# Minibinder mutations against a bacterial MaoC-like domain-containing protein

Target sequence (possibly one domain of the protein): MALKKTNADMGPLKLTYDDFKVGYKGSFTKSVTERDNDMFGELSGDMNPIHFDDAVGRKLGFKGRVSNGFVQESRIAAALIETFGSDDTIVVALEKNTRFLKPVYMDDEITATVEVVGRVPALRALKIKAGCVNGDGEQVVATNMTIIIVSPK

Starting binder, 91 residues: SKMEELYKEVKESLKELIELKEKKDNGDISEEDFKKELERLADEFLKLYDKSKKIFEEWEKNGGDPELKQLRAKIYIKMKHARNIGLELEQ

Folding the sequences together gives this model.
């Protein structure tokens, strides 16, 4: 009820490519749950036992099974839309290069950040520095991306 | 600034709402506790909505300082995210 009011009375959000200067940044926080990890296994078909069997994780020197790296990385996709999405801006990912720096376990809190570090105006492209940190502030994902900002007609 | 303080408040309340949704989806909260927490967060967001409206109006009245435009957009987007979660939870 009360949550339904927030957008209608504040008007539309209209951003353009030119609004996204170097240093423009945002974030998104969502924990990695066992449900997320299980759903990703089913969705992707990646049933690697390192993600589902604590004994396999322990044999490899982890505390137990580890989250599939794509699950915590996916928080970057949410951070992109939370930062660059509007009524007039659609985010299209063109390329990324990702490093998985530390293991992520079930129920770890993940905060994704994205920041504009470069612009290619002729292509309506943004160079993005992105990453994820856990609840202890440790960096677990580092990603460089190029995205395109598209205006709906 | 008022805009920076508002942004911090919205960010924290949205985090709590996301956590509540995760608990609901995972079955990790009783129906009674879920209703209590949802009502509390809805009341918080109503206050944040009213505060946002006043602060955005002041920002526009003062010439729409471009240094604060990014913060306003971040607040707006997070409030929209909260609304979308609320629609899912309040069906």
């Amino acid at each position: 009820m009360a949550l339904k009011k927030t957008n209608a009375d504040m008007g539309p959000l209209k951003l353009t490519y030119d609004d996204f200067k170097v240093g423009y940044k945002g974030s998104f926080t969502k924990s990695v749950t066992e449900r997320d990890n299980d759903m990703f296994g089913e969705l992707s078909g990646d049933m690697n036992p390192i993600h589902f069997d604590d004994a396999v994780g322990r044999k490899l020197g982890f505390k137990g099974r580890v989250s599939n790296g794509f699950v915590q990385e996916s928080r970057i996709a949410a951070a992109l839309i939370e930062t660059f999405g509007s009524d007039d801006t659609i985010v299209v990912a063109l390329e990324k290069n990702t490093r998985f720096l530390k293991p992520v376990y079930m129920d770890d809190e993940i905060t994704a950040t994205v920041e504009v570090v470069g612009r290619v105006p002729a292509l309506r492209a943004l160079k993005i520095k992105a990453g994820c940190v856990n609840g202890d502030g440790e960096q677990v994902v580092a990603t460089n991306m190029t995205i395109i900002i598209v205006s709906p007609k | 600034s008022k805009m920076e303080e508002l942004y911090k408040e919205v960010k924290e309340s949205l985090k709590e709402l996301i956590e509540l949704k995760e608990k609901k989806d995972n079955g990790d909260i009783s129906e009674e506790d879920f209703k209590k927490e949802l009502e509390r967060l809805a009341d918080e967001f109503l206050k944040l909505y009213d505060k946002s409206k006043k602060i955005f109006e002041e920002w526009e009245k003062n010439g729409g300082d471009p240094e604060l435009k990014q913060l306003r957009a971040k607040i707006y987007i997070k409030m929209k995210h909260a609304r979308n979660i609320g629609l899912e939870l309040e069906q």

The target site comprised the N-terminal stretch from M1 to K25, which includes helix, loop and strand, and the helix end and loop from E82 to D88. All structures and effects on binding were computed, not measured. The starting binder, which had no reliably modelled binding mode, served as the first lead. Below, mutations belong to the binder and contact partners to the target.

## Trial 1: G86K, L87Q

Two neighbors in helix 3, neither with defined contacts, became polar. Predicted affinity decreased, and the binder's placement remained uncertain.

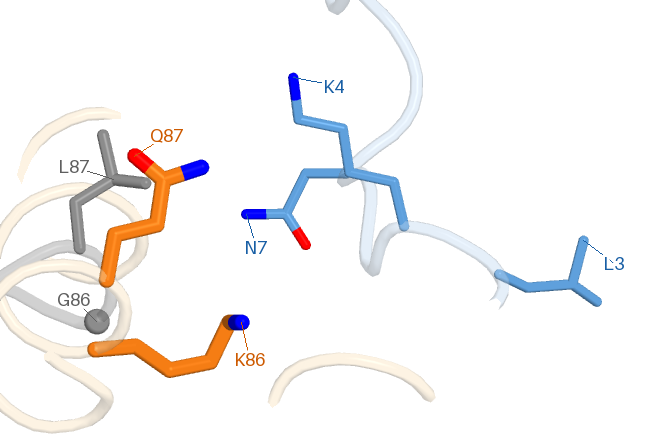
G86K and L87Q near target L3, K4 and N7, with old side chains gray, new ones orange and target residues blue. These views use one predicted model apiece and draw its polar contacts as dashes; the description keeps to bonds found in a majority of the models.

## Trial 2: E22R, A73L, R83S

E22R reversed a charge in helix 1, while A73L added bulk and R83S removed a charge in helix 3. None of the old residues had known partners. The variant had lower predicted affinity and no dependable binding mode.

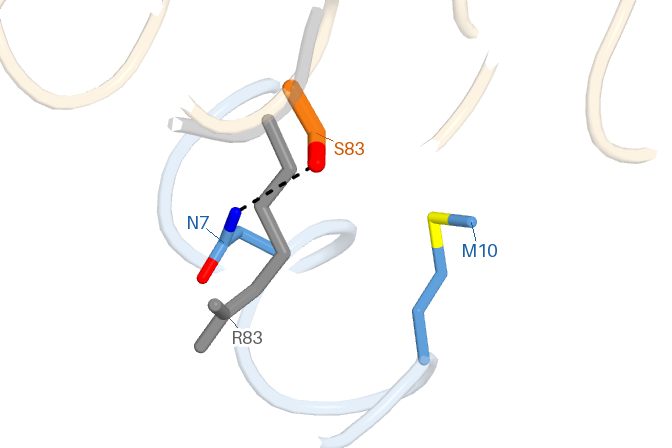
R83S near target N7 and M10, with the two binders superposed.

## Trial 3: K11Q, L38A, L46Y

A lysine in helix 1 and two leucines in helix 2, all without assigned contacts, were replaced. Predicted affinity fell, with no trustworthy interface to explain why.

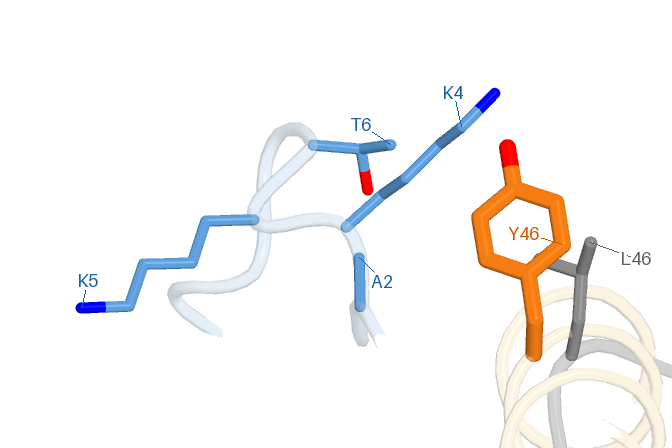
L46Y near target A2, K4, K5 and T6.

## Trial 4: Y49K, Y76R, E90I

Tyrosines in helices 2 and 3 became basic, and a C-terminal glutamate became hydrophobic. Their original partners were unknown. Predicted affinity decreased, and the complex stayed ill defined.

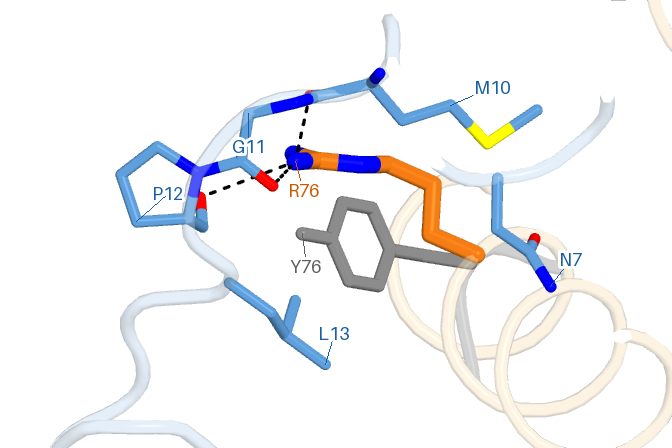
Y76R near target N7 and M10 to L13.

## Trial 5: K15E, K74L

Two lysines without established contacts, in helices 1 and 3, were substituted. This lowered predicted affinity, again without a credible model of the complex.

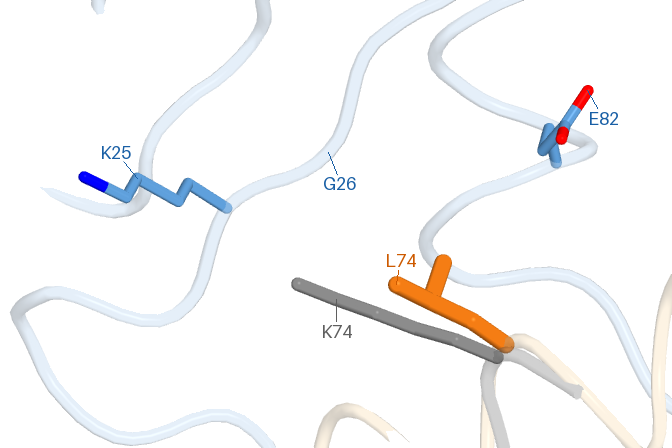
K74L near target K25, G26 and E82.

## Trial 6: A73N, Y76I

Both mutations lay in helix 3, at positions with no defined partners. Predicted affinity increased, and the variant became the current lead.

A well-defined interface appeared. N73 rested against target L15 and Y24 and hydrogen-bonded to the D19 backbone, while I76 packed against L13 and L15. A polar anchor beside a compact hydrophobic side chain plausibly suited this patch, although their contributions were not separated.

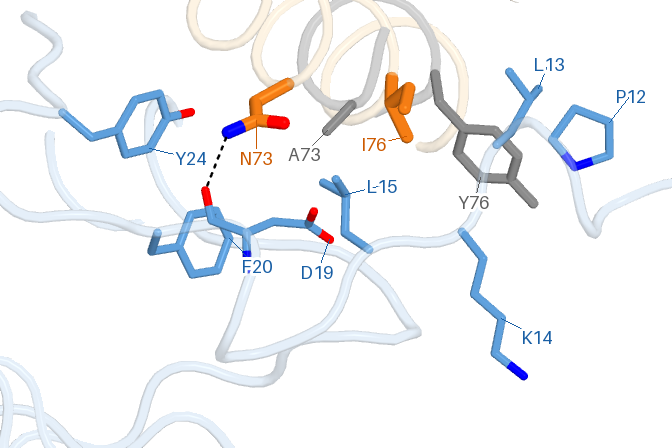
A73N and Y76I beside target L13, L15, D19 and Y24.

## Trial 7: F56L, R83E

In the current lead, F56 in helix 2 touched target L13. R83 in helix 3 hydrogen-bonded to T6 and N7 and lay against N7 and M10. Predicted affinity decreased sharply.

The binder could no longer be placed reliably. Glutamate cannot replace arginine as a hydrogen-bond donor and might have been repelled by the target's nearby D87, but F56L could also have contributed.

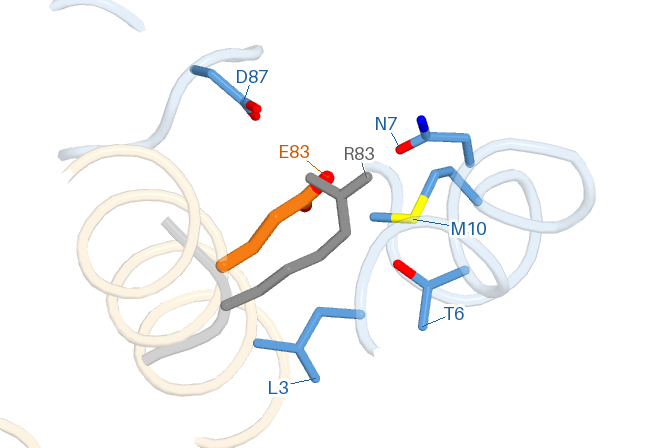
R83E near target T6, N7, M10 and D87, with the two binders superposed.

## Trial 8: K53I, E90Y

K53 in helix 2 formed a salt bridge with target D9 and touched P12. E90 hydrogen-bonded to the backbone of M1, A2 and L3. Replacing both reduced predicted affinity.

I53 contacted P12 and L13, and Y90 touched only L3, while several other contacts shifted. The added nonpolar surface apparently did not compensate for the lost salt bridge and hydrogen bonds.

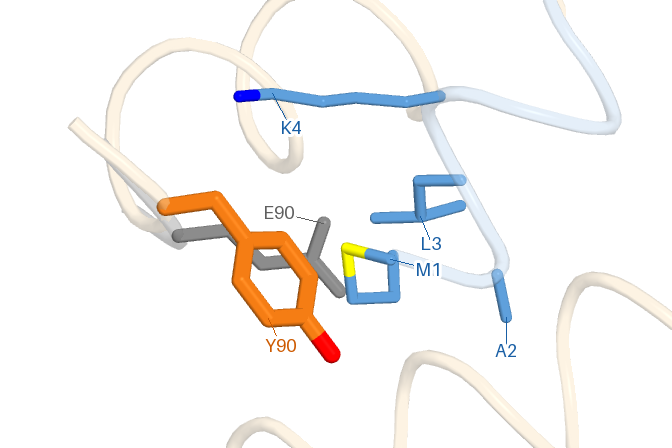
E90Y beside target M1 to K4.

## Trial 9: Q70D, K78N

In helix 3, Q70 touched target Y24 and hydrogen-bonded to the G23 backbone, and K78 paired with E82. Predicted affinity rose, and both mutations were carried forward.

D70 kept only the Y24 contact, and N78 had no consistent partner. Binder H81 gained a hydrogen bond to the G85 backbone, but with more contacts lost than gained, the improvement had no clear explanation.

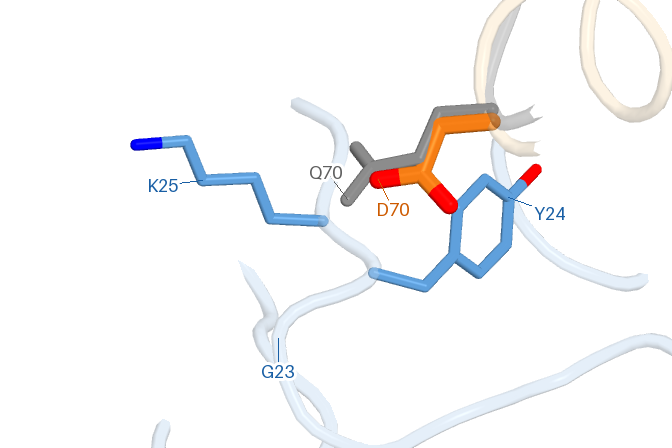
Q70D beside target G23, Y24 and K25.

## Trial 10: Y49L, F56L, L87I

Y49 in helix 2 contacted target T6, M10 and L13 and hydrogen-bonded to the D9 backbone. F56 touched L13, and L87 touched L3 and K4. An increase in predicted affinity made this variant the current lead.

L49 retained M10, while L56 and I87 kept their predecessors' partners. Binder K53 and R72 gained hydrogen bonds to the backbone of target D9 and K14, respectively, so smaller side chains may have let the helices settle better. Tolerance of F56L here also pointed to R83E as the likelier cause of the loss in trial 7.

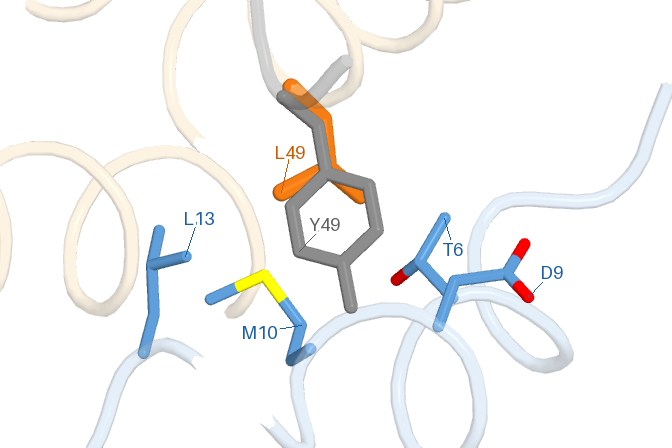
Y49L beside target T6, D9, M10 and L13.

## Trial 11: D70M, I77S

D70 touched target Y24, and I77, also in helix 3, packed against L15, T83 and F84. The pair caused a large decrease in predicted affinity.

No reliable binding mode remained. Serine probably left the hydrophobic patch around L15 and F84 poorly filled, although an effect of D70M could not be excluded.

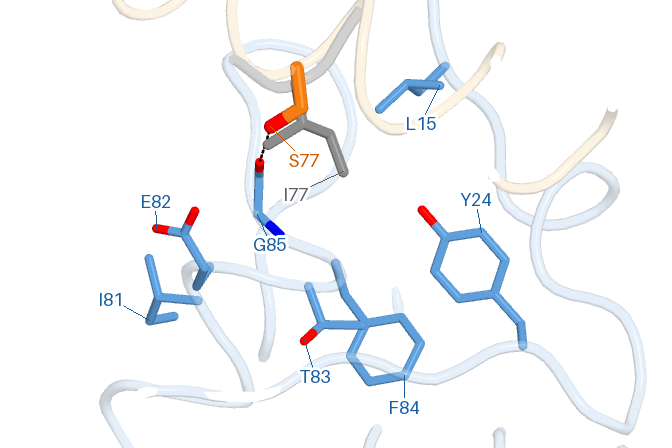
I77S near target L15, Y24, T83 and F84.

## Trial 12: G86T, I87E

G86 only grazed target L3, whereas I87 lay against L3 and K4. Predicted affinity was essentially unchanged, and the current lead was kept.

T86 brushed T6, E87 made marginal contacts with T6, N7 and A8, and binder A42 lost L3. Hydrophobic packing at position 87 therefore seemed dispensable in this setting.

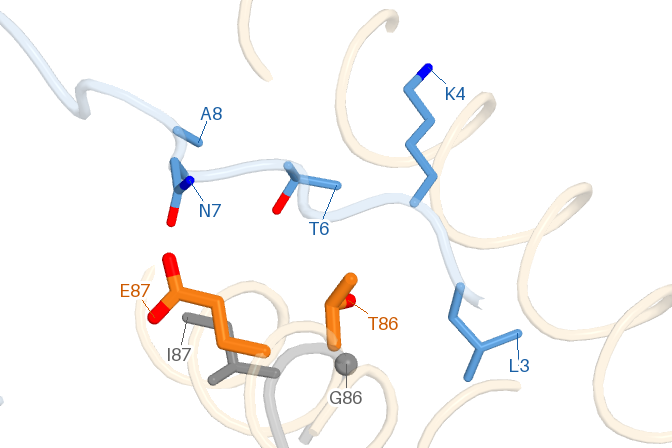
G86T and I87E near target L3, K4 and T6 to A8.

## Trial 13: I76L, E90T

I76 packed against target L13, K14 and L15, and E90 hydrogen-bonded to the backbone of L3 and K4. Predicted affinity declined.

The binder adopted a different pose, with L76 against L15, D19 and Y24, and T90 against A8. Either the altered branching at position 76 or the loss of the backbone-binding carboxylate could have caused the shift.

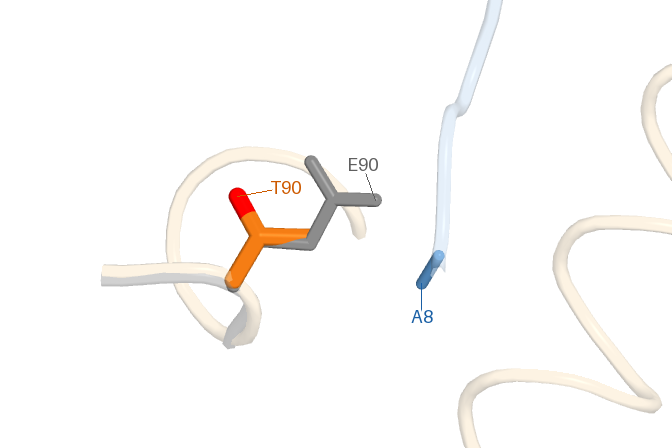
E90T near target A8, with the two binders superposed.

## Trial 14: A42Q, K74F, I76L

A42 in helix 2 touched target L3. K74 lay against Y24 and hydrogen-bonded to the K25 backbone, and I76 covered L13 to L15. Predicted affinity dropped steeply.

The interface was no longer well defined. Phenylalanine cannot supply lysine's hydrogen bond, and I76L had now appeared in two unfavorable variants, but no single cause was isolated.

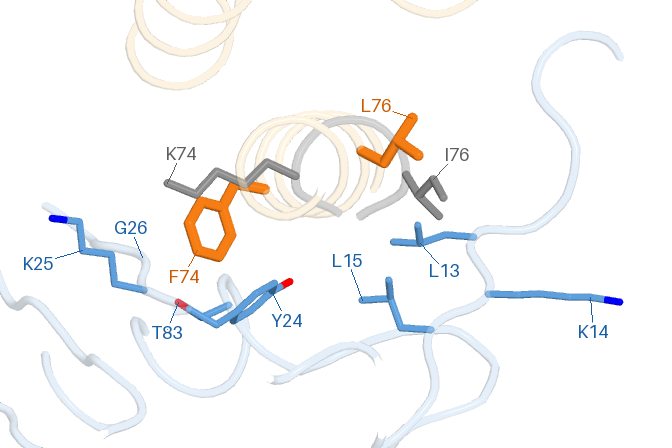
K74F and I76L near target L13 to L15, Y24 and K25.

## Trial 15: K69Q, N78K, H81K

In helix 3, K69 formed a salt bridge with target D19, and N78 had no stable partner. H81 touched target I81 and hydrogen-bonded to the G85 backbone. Predicted affinity increased, and all three mutations entered the current lead.

K81 formed a salt bridge with E82, which the restored K78 only grazed. Q69 made slight contact with D19 and K21. Binder N73 gained packing against D19 and F20, and L49 reached L13. The new charge pair and added packing may together have outweighed the lost interactions.

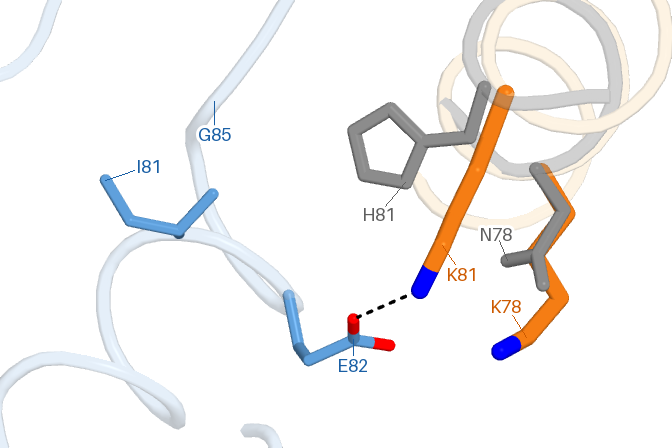
N78K and H81K near target I81, E82 and G85.

## Trial 16: A42V, F45W

Both helix 2 residues touched target L3. Enlarging them left predicted affinity about the same, so neither mutation was retained.

V42 kept L3, and W45 extended to T6 and M10. However, binder L46 lost T6, and E90 lost hydrogen bonds to the A2 and K4 backbone, possibly offsetting the gains.

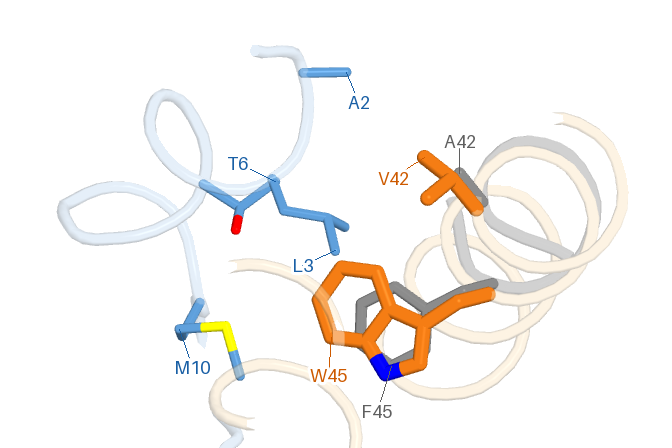
A42V and F45W beside target A2, L3, T6 and M10.

## Final design

The best design came from trial 15 and carried Y49L, F56L, K69Q, Q70D, A73N, Y76I, H81K and L87I. Its interface was confidently modelled, and its predicted affinity was far above that of the starting binder.

Final sequence: SKMEELYKEVKESLKELIELKEKKDNGDISEEDFKKELERLADEFLKLLDKSKKILEEWEKNGGDPELQDLRNKIIIKMKKARNIGIELEQ

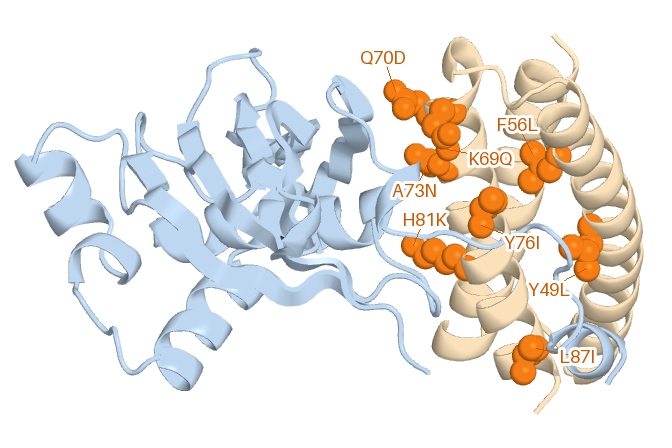
The final complex, with the target pale blue, the binder pale orange and side chains that differ from the start as orange spheres.

## What the predictions favored

The predictions favored a hydrophobic center built from binder helices 2 and 3. Binder L49, L56, I76 and I77 covered target M10, L13, L15 and F84, while N73 packed against Y24 and bonded to the D19 backbone. Extra bulk at binder positions 42 and 45 brought no net gain, and position 87 tolerated glutamate.

Around this center, the predictions favored complementary charges: binder K53 with target D9, R72 with D19, K81 with E82, and K80 and R83 with the acidic D87–D88 loop. Binder K74 and E90 anchored the target backbone at K25 and the N-terminus, respectively.

Changes to avoid included an acid at position 83, serine at 77, leucine at 76, and replacement of K53, K74 or E90 with side chains unable to keep their polar contacts. Each was tested only alongside other mutations, so these individual preferences remained inferences.